Minibinder substitutions against a C_GCAxxG_C_C family protein

The target is a C_GCAxxG_C_C family protein from an unclassified bacterium, and the sequence used here may be one domain of it.

Target sequence: MKRVEQAVQMFVDGYPCAPSILASFGPDYGLDRELALRVAGPLGGGISHTDGPCGAALGAVLVLGLAFGPTDPDDQDGKDRLRAITREFLRRYEERKGSITCTDILGHNLSLPGVAERVKVEGLSKEPCPEAVRAAGEILLELLQGEAK

Starting binder, 75 residues: GVTKEDIRYLQNLYFIERAILALLSALSRDNSPRARELRKRLNIHLRNVQEWIADAIAEIEAKAAAEKKKKKKKS

Co-folded model of the target and the binder:
């Protein structure tokens, strides 16, 4: 569970949720930490406050794609496996968190005017979002370990 | 019929596609062998996700067509 705790600590330290997941798990699959932090920033806040999925969930799905994605475009079994694993992550995450959207998990719609600033100023993400990162990391680790061995 | 979960899954697939495109864009300036290999892998993932999107759209359209046939029979 070391990578899960790293991801949660990164979020607590101020990194957005998607970069926290990608930077903690991605290096094992060819996405180094520096690059993960650079490319995943726009994915935080429900994809830059567009009311998209939780960035932690999105980061975890991207790690699954790097870990299990077939390198041969004709490998249909590998493509079906990745699709199944990705769907299973989304299903487990929704079961645990009640939703995969940033709005439902946070309790505030960041796409609305002024809401992102209010959430920041009032510290409204301090409870729901670290748990969202932990949930994403734990489910991700379960799937990575189950499919590895 | 078409469910809220069907639409949400499709929305999530579009977000995953956008995320892969963002990673590819960030890697476009890095010509190291590591970055080239990662771009190759991500392009394969992009195609896979685009196939998932196409399948999800087809499923939603089929469900919507079935609902319209039921409503036409009632009218």
């Amino acid at each position: 569970m070391k990578r899960v705790e790293q991801a949660v600590q990164m979020f607590v330290d101020g990194y957005p949720c998607a970069p926290s997941i990608l930077a903690s798990f991605g290096p094992d699959y060819g996405l180094d930490r520096e690059l993960a932090l650079r490319v995943a920033g726009p994915l935080g806040g429900g994809i830059s406050h567009t009311d998209g999925p939780c960035g932690a969930a999105l980061g975890a799905v991207l790690v699954l794609g790097l870990a299990f994605g077939p390198t041969d475009p004709d490998d249909q079994d590998g493509k079906d496996r990745l699709r199944a694993i990705t769907r299973e992550f989304l299903r487990r995450y929704e079961e645990r968190k009640g939703s995969i959207t940033c709005t439902d998990i946070l309790g505030h719609n960041l796409s609305l005017p002024g809401v992102a600033e209010r959430v920041k100023v009032e510290g409204l993400s301090k409870e729901p979002c670290p748990e969202a990162v932990r949930a994403a990391g734990e489910i991700l680790l379960e799937l990575l370990q189950g499919e590895a061995k | 019929g078409v469910t809220k979960e069907d639409i949400r899954y499709l929305q999530n697939l579009y977000f995953i596609e956008r995320a892969i495109l963002a990673l590819l864009s960030a890697l476009s300036r890095d010509n190291s062998p590591r970055a080239r290999e990662l771009r190759k892998r991500l392009n394969i993932h992009l195609r896979n996700v685009q196939e998932w999107i196409a399948d999800a759209i087809a499923e939603i359209e089929a469900k919507a067509a079935a609902e319209k046939k039921k409503k036409k029979k009632k009218s």

Every structure and every change in binding described on this page is the output of a computational model; none of it has been measured.

The first round makes the substitution A22I in helix 1 of the binder. In the starting design A22 has no steady contact with the target, although its neighbours along the helix, A19 and L23, both do. In silico, the A22I variant's affinity improves over the running best, which at this point is the starting design. The new I22 reaches P42 and L43 of the target. Elsewhere, the binder's R8 gains a salt bridge with the target's E94, and R34 now also lies against L35. The likely reason for the gain is that a greasy side chain fills space beside a greasy patch where alanine was too short to touch anything, though the changes elsewhere may contribute. I22 is carried forward.

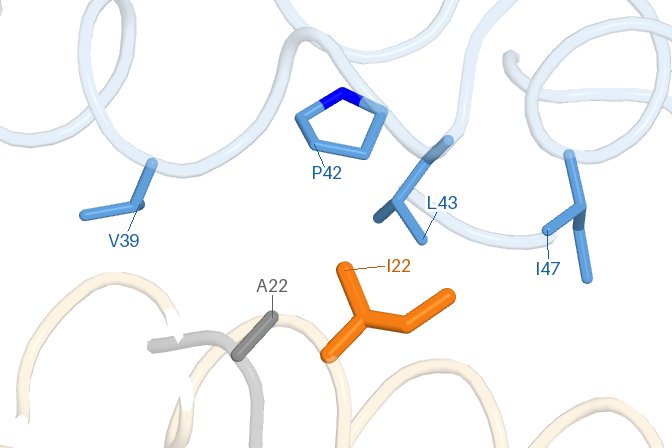
Close-up of A22I, with the old side chain in gray, the new one in orange and target residues V39, P42, L43 and I47 in blue. Throughout, dashed lines are the polar contacts of just the one model drawn; some don't hold up in repeat predictions, and the text doesn't count them.

The second round stays on helix 1, one turn further along, with A26L. A26 is a small residue resting against the target's V39. The predicted affinity of the A26L variant declines relative to the running best. L26 keeps V39 and adds P42, so the local contacts grow rather than shrink. What disappears is the salt bridge between the binder's R8 and the target's E94, near the other end of the helix. The contacts don't settle the matter, but one inference is that the bulkier leucine fits only by disturbing the way the helix lies on the target. The running best keeps A26.

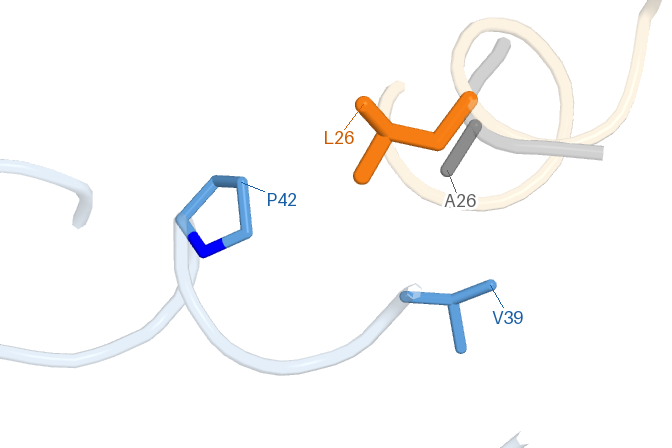
Close-up of A26L, with target residues V39 and P42.

The third round moves to helix 2 with H45Y. H45 sits in the middle of that helix, against G65 and L82 of the target. Variant H45Y on the binder; affinity is predicted to increase relative to the running best. Y45 keeps both neighbours, adds L62, and its side chain makes a hydrogen bond to the backbone of the target's V61. Tyrosine probably suits this spot because it offers a larger aromatic surface to the leucines while still carrying a polar group for the hydrogen bond. Y45 joins I22 in the running best.

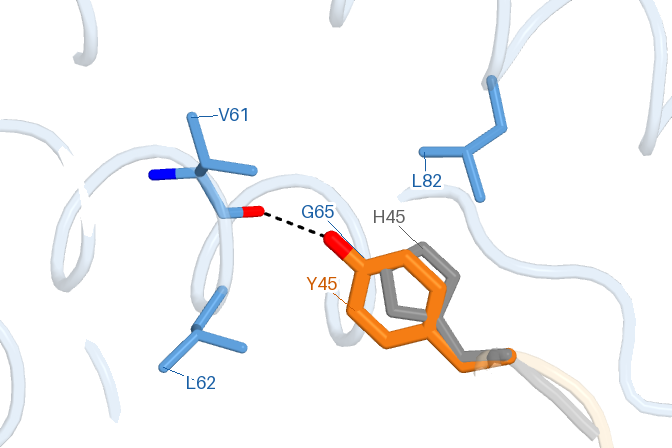
Close-up of H45Y, with target residues V61, L62, G65 and L82.

The fourth round is W52D, two turns further along helix 2. W52 is a broad aromatic residue lying across L82, R83 and T86 of the target. If W52D goes ahead, the running best is predicted to remain the better binder of the target. D52 touches only R83, with which it forms a salt bridge, while the binder's D55 loses its own salt bridge to that same arginine. I44 picks up a contact with P73. A plausible reading is that the new charge largely replaces a pairing the binder already had, at the cost of the tryptophan's wide surface. W52 stays.

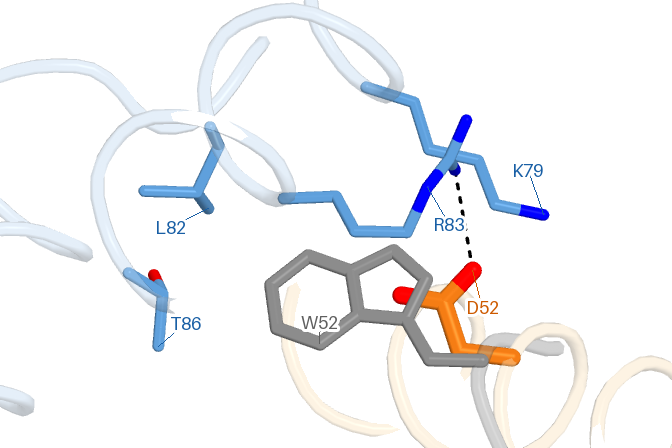
Close-up of W52D, with target residues K79, L82, R83 and T86.

The fifth round is S25A in helix 1. S25 has no steady contact with the target, despite sitting between contacting stretches of the helix. According to the prediction, the S25A variant binds the target no differently from the running best. A25 makes no steady contact either. A small residue replaces another small one away from the target, so little change is what one would expect. The substitution is not carried forward, and S25 remains.

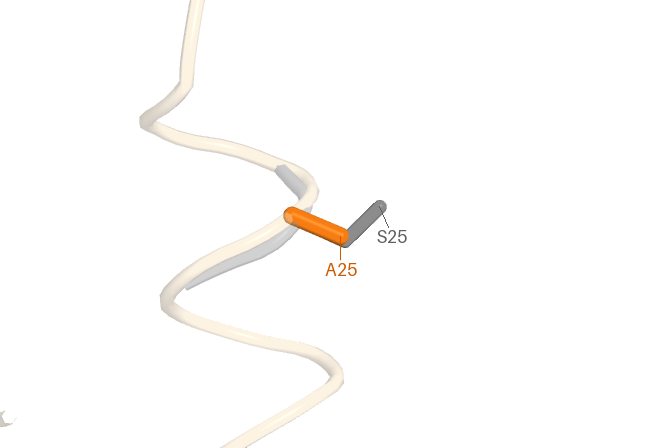
Close-up of S25A, with no target residue close enough to be drawn.

The sixth round is F15W, in the first half of helix 1. F15 rests on G52 and P53, in a loop of the target. In silico, the F15W variant's affinity improves over the running best. W15 holds on to G52 and P53 and also reaches T101, which belongs to a second loop. The probable benefit is size: the larger aromatic ring system covers more of this loop surface than phenylalanine can. W15 is carried forward, alongside I22 and Y45.

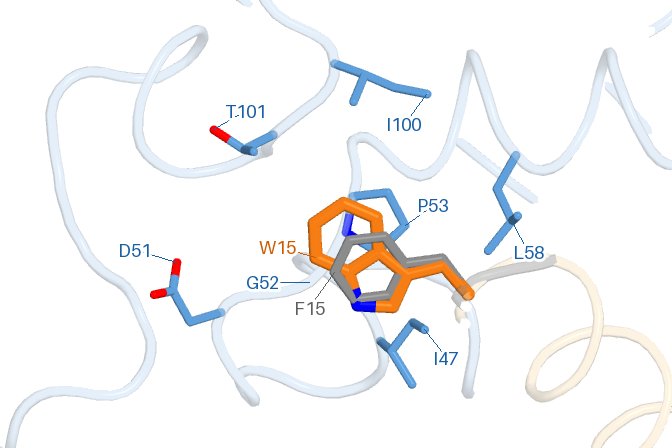
Close-up of F15W, with target residues I47, D51, G52, P53, L58, I100 and T101.

The seventh round returns to position 45 with Y45E. In the running best, Y45 touches L62, G65 and L82 and hydrogen-bonds to the backbone of V61. The binding outcome predicted for Y45E, with the running best as the point of comparison, is a loss. E45 keeps only G65, and the hydrogen bond goes along with both leucines. A19 of the binder also lets go of L62. The likely problem is a negative charge placed where the target offers mostly greasy surface, with no positively charged partner found for it. Y45 stays.

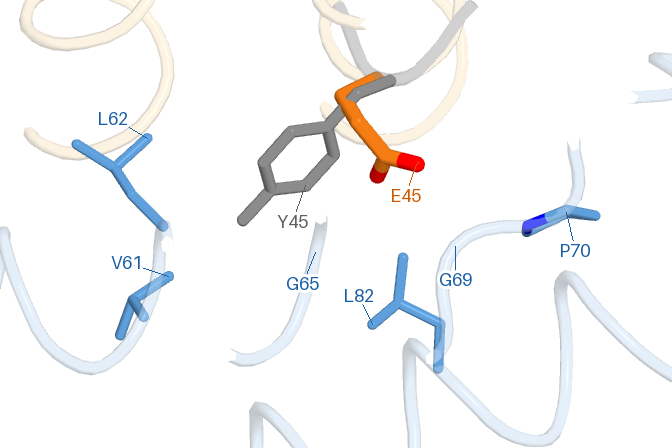
Close-up of Y45E, with target residues V61, L62, G65, G69, P70 and L82.

The eighth round is E51V, in helix 2 next to W52. E51 forms a salt bridge with the target's K79. Variant E51V on the binder; affinity is predicted to be matched to the running best. V51 has no steady contact, so the salt bridge is lost without a visible replacement. One inference is that this ion pair, perhaps exposed to water, adds little to the predicted binding. E51 is kept, since the substitution brings no predicted gain.

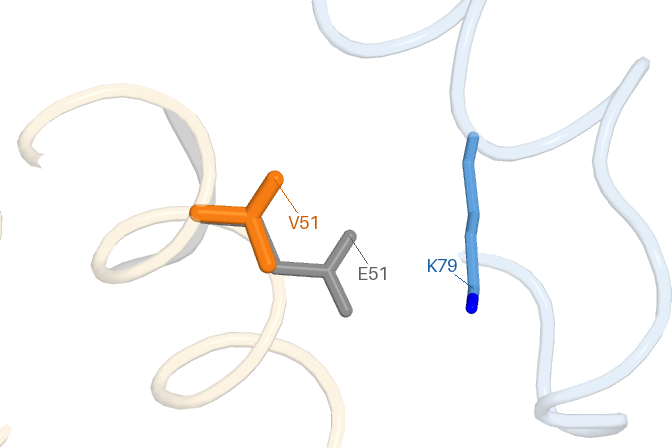
Close-up of E51V, with target residue K79.

The ninth round is I16K, in helix 1 right beside W15. I16 sits against V61 of the target. If I16K goes ahead, the running best is predicted to be the better binder of the target, and by a large margin. The model cannot place this variant on the target with any confidence, so there are no new contacts worth reading. The probable cause is that a long, charged lysine has replaced a greasy side chain at a greasy contact, where burying the charge would be costly. I16 stays.

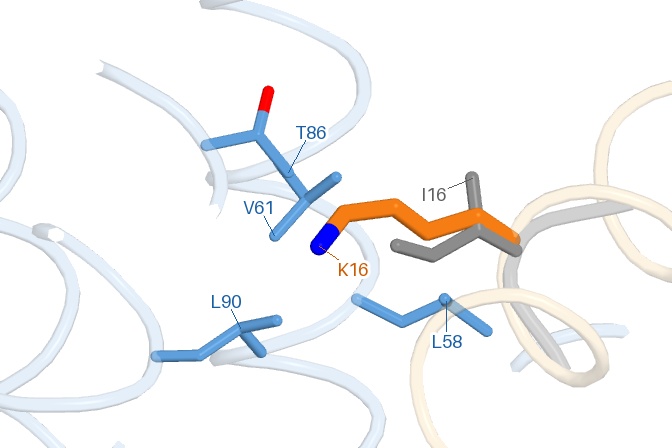
Close-up of I16K, with the variant laid onto the earlier design's pose and target residues L58, V61, T86 and L90.

The tenth round is R41A, in helix 2, one turn before Y45. The side chain of R41 hydrogen-bonds to the backbone of the target at Y29 and L66. According to the prediction, the R41A variant binds the target worse than the running best. A41 makes no steady contact with the target. Alanine has no polar group in its side chain and is much shorter, so the loss of those hydrogen bonds is the likely explanation. R41 stays.

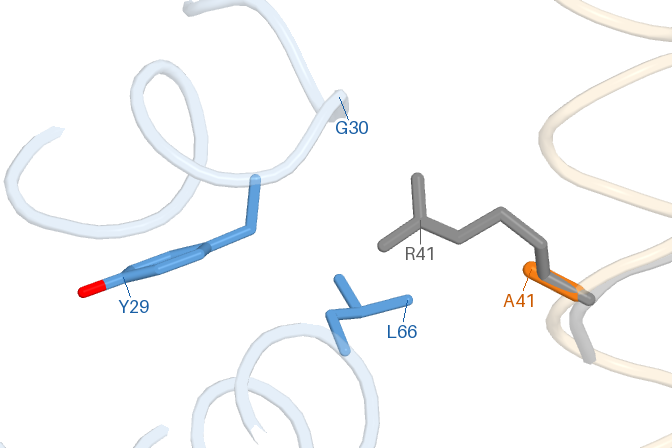
Close-up of R41A, with target residues Y29, G30 and L66.

The eleventh round is I22Q, at the position changed in the first round. I22 packs against P42 and L43 of the target. In silico, the I22Q variant's affinity declines relative to the running best. Q22 still touches L43 but no longer P42. Glutamine is similar in reach but polar, which suggests that this spot rewards a greasy side chain and not merely one long enough to arrive. I22 stays.

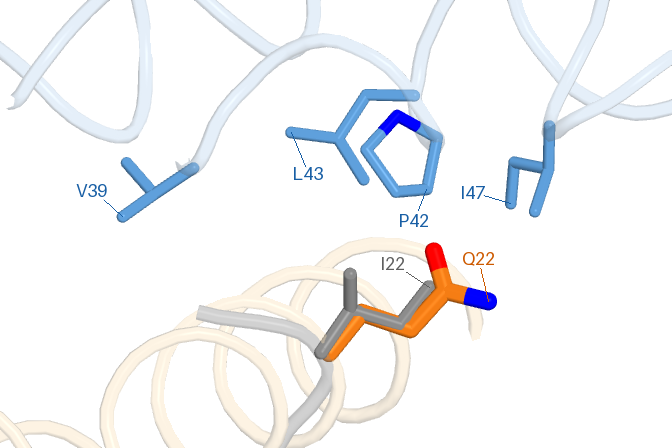
Close-up of I22Q, with target residues V39, P42, L43 and I47.

The twelfth round is N12H, near the start of helix 1. N12 lies against L90 and I100 of the target and hydrogen-bonds to E94. The binding outcome predicted for N12H, with the running best as the point of comparison, is a wash. H12 keeps L90 and I100 but not the hydrogen bond. Perhaps the larger histidine ring makes up for it against those two greasy residues, though the contacts alone don't prove this. N12 is retained.

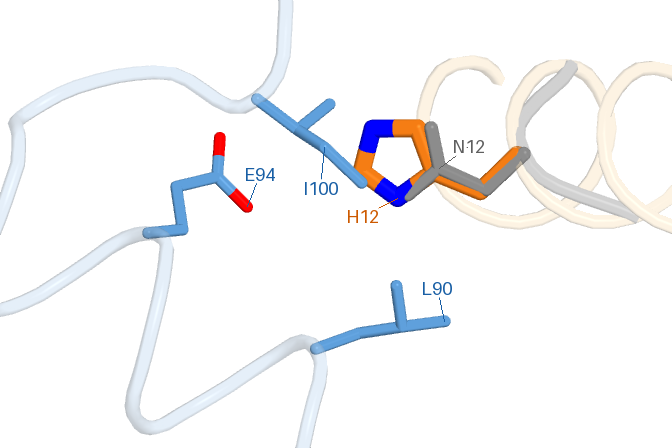
Close-up of N12H, with target residues L90, E94 and I100.

The thirteenth round revisits position 52 with W52L. W52 still covers L82, R83 and T86. Variant W52L on the binder; affinity is predicted to decrease relative to the running best. L52 touches only R83. Nearby, N48 gives up K79 and turns up against P70 and L82 instead, while L23 on helix 1 loses L62. Leucine is greasy, as tryptophan is, but smaller and not aromatic, so the shortfall probably comes from the lost breadth of contact. W52 stays.

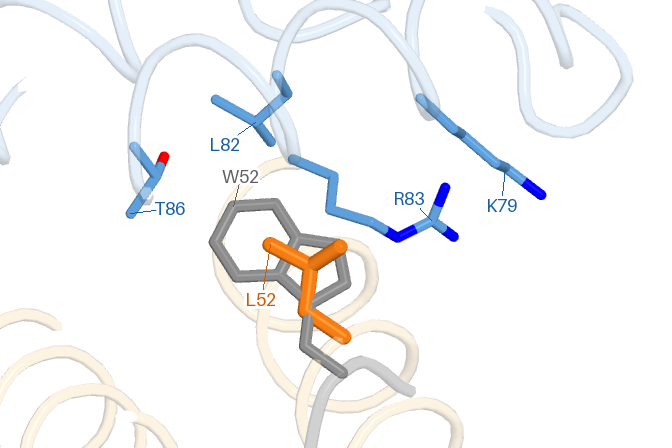
Close-up of W52L, with target residues K79, L82, R83 and T86.

The fourteenth round is A19L, in helix 1, one turn before I22. A19 is a small residue set against L58 and L62 of the target. If A19L goes ahead, the running best is predicted to be far the better binder of the target. L19 touches L43 and L58 but not L62. Further off, W15 loses T101 and R34 loses a salt bridge with E34, while I44 gains P73. Greasy chemistry should suit this patch, so the likelier fault is bulk: the space here seems sized for alanine. A19 stays.

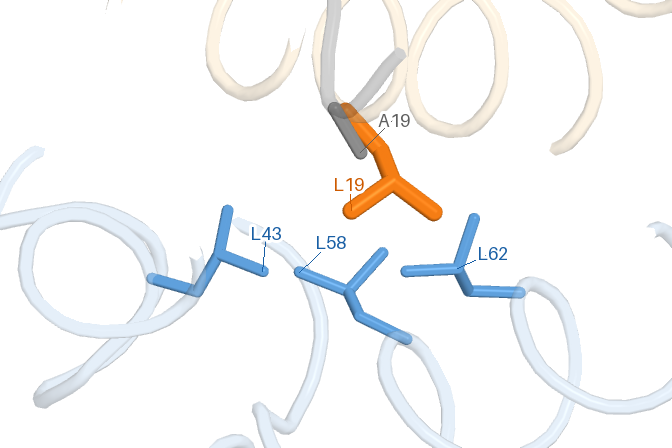
Close-up of A19L, with target residues L43, L58 and L62.

The fifteenth round is L38K, in helix 2, one turn before R41. L38 makes only light contact with L31, L35 and L66 of the target. According to the prediction, the L38K variant binds the target much worse than the running best. The model offers no trustworthy placement for it, so the contacts of K38 can't be described. Such light contacts hardly account for so large a drop, but a charged lysine is probably a poor exchange for leucine beside three leucines. L38 stays.

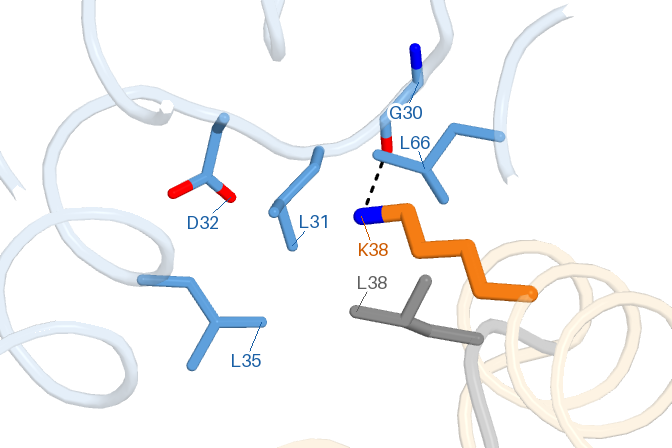
Close-up of L38K, with target residues G30, L31, D32, L35 and L66.

The sixteenth round is Y45H, which puts back the histidine of the starting design, now alongside I22 and W15. Y45 touches L62, G65 and L82 and hydrogen-bonds to the backbone of V61. In silico, the Y45H variant's affinity declines relative to the running best. H45 retains G65 and L82 but loses L62 and the hydrogen bond. A19 also loses L62, and R8 moves against E94. This mirrors the third round, and the smaller ring's poorer reach is the likely reason. Y45 stays.

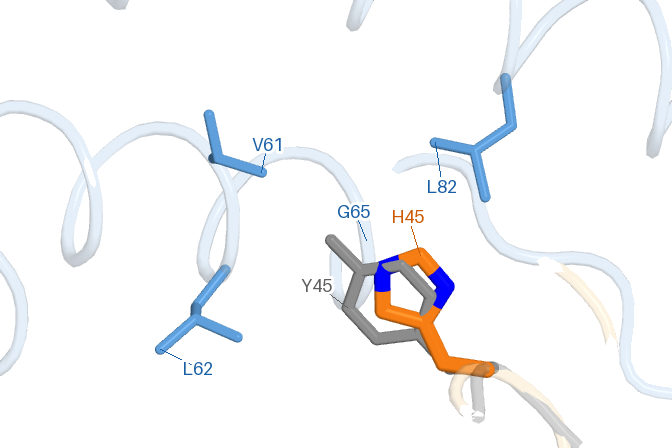
Close-up of Y45H, with target residues V61, L62, G65 and L82.

The overall best is therefore the starting design with three substitutions, A22I, H45Y and F15W, and its predicted affinity is far better than that of the start.

Final binder: GVTKEDIRYLQNLYWIERAILILLSALSRDNSPRARELRKRLNIYLRNVQEWIADAIAEIEAKAAAEKKKKKKKS

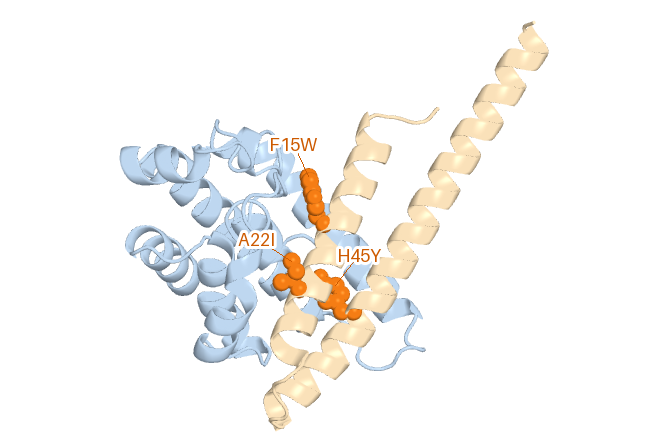
The whole final complex, with the target in pale blue, the binder in pale orange and the side chains that differ from the start as orange spheres.

What the predictions favor for this target is a pair of helices with a mostly greasy face, a few large aromatics and a small number of well-placed polar groups. On helix 1, position 22 wants a greasy side chain of middling size against P42 and L43: isoleucine is predicted to beat both alanine and glutamine. Position 16 should stay greasy against V61, and lysine there is to be avoided. Position 15 favors a broad aromatic over the target's G52, P53 and T101. Positions 19 and 26 favor alanine over leucine, clearly at 19 and with less certainty about the cause at 26, so extra greasy bulk is not a safe default.

On helix 2, position 45 favors tyrosine, which combines aromatic surface with a hydrogen bond; histidine and glutamate both fall short in the predictions. Position 52 wants tryptophan across L82, R83 and T86, since neither a charge nor a smaller greasy residue replaces it. Position 41 needs a side chain that can hydrogen-bond to the target's backbone, a role arginine fills and alanine cannot. Position 38 should not be lysine, even though its leucine touches the target only lightly.

Some positions look tolerant. The salt bridge from E51 to K79 and the hydrogen bond from N12 to E94 can each be lost with little predicted cost in the substitutions tried, and S25 sits away from the target. The general lesson is to match size as well as greasiness, position by position, and to keep charges off the greasy centre of the interface.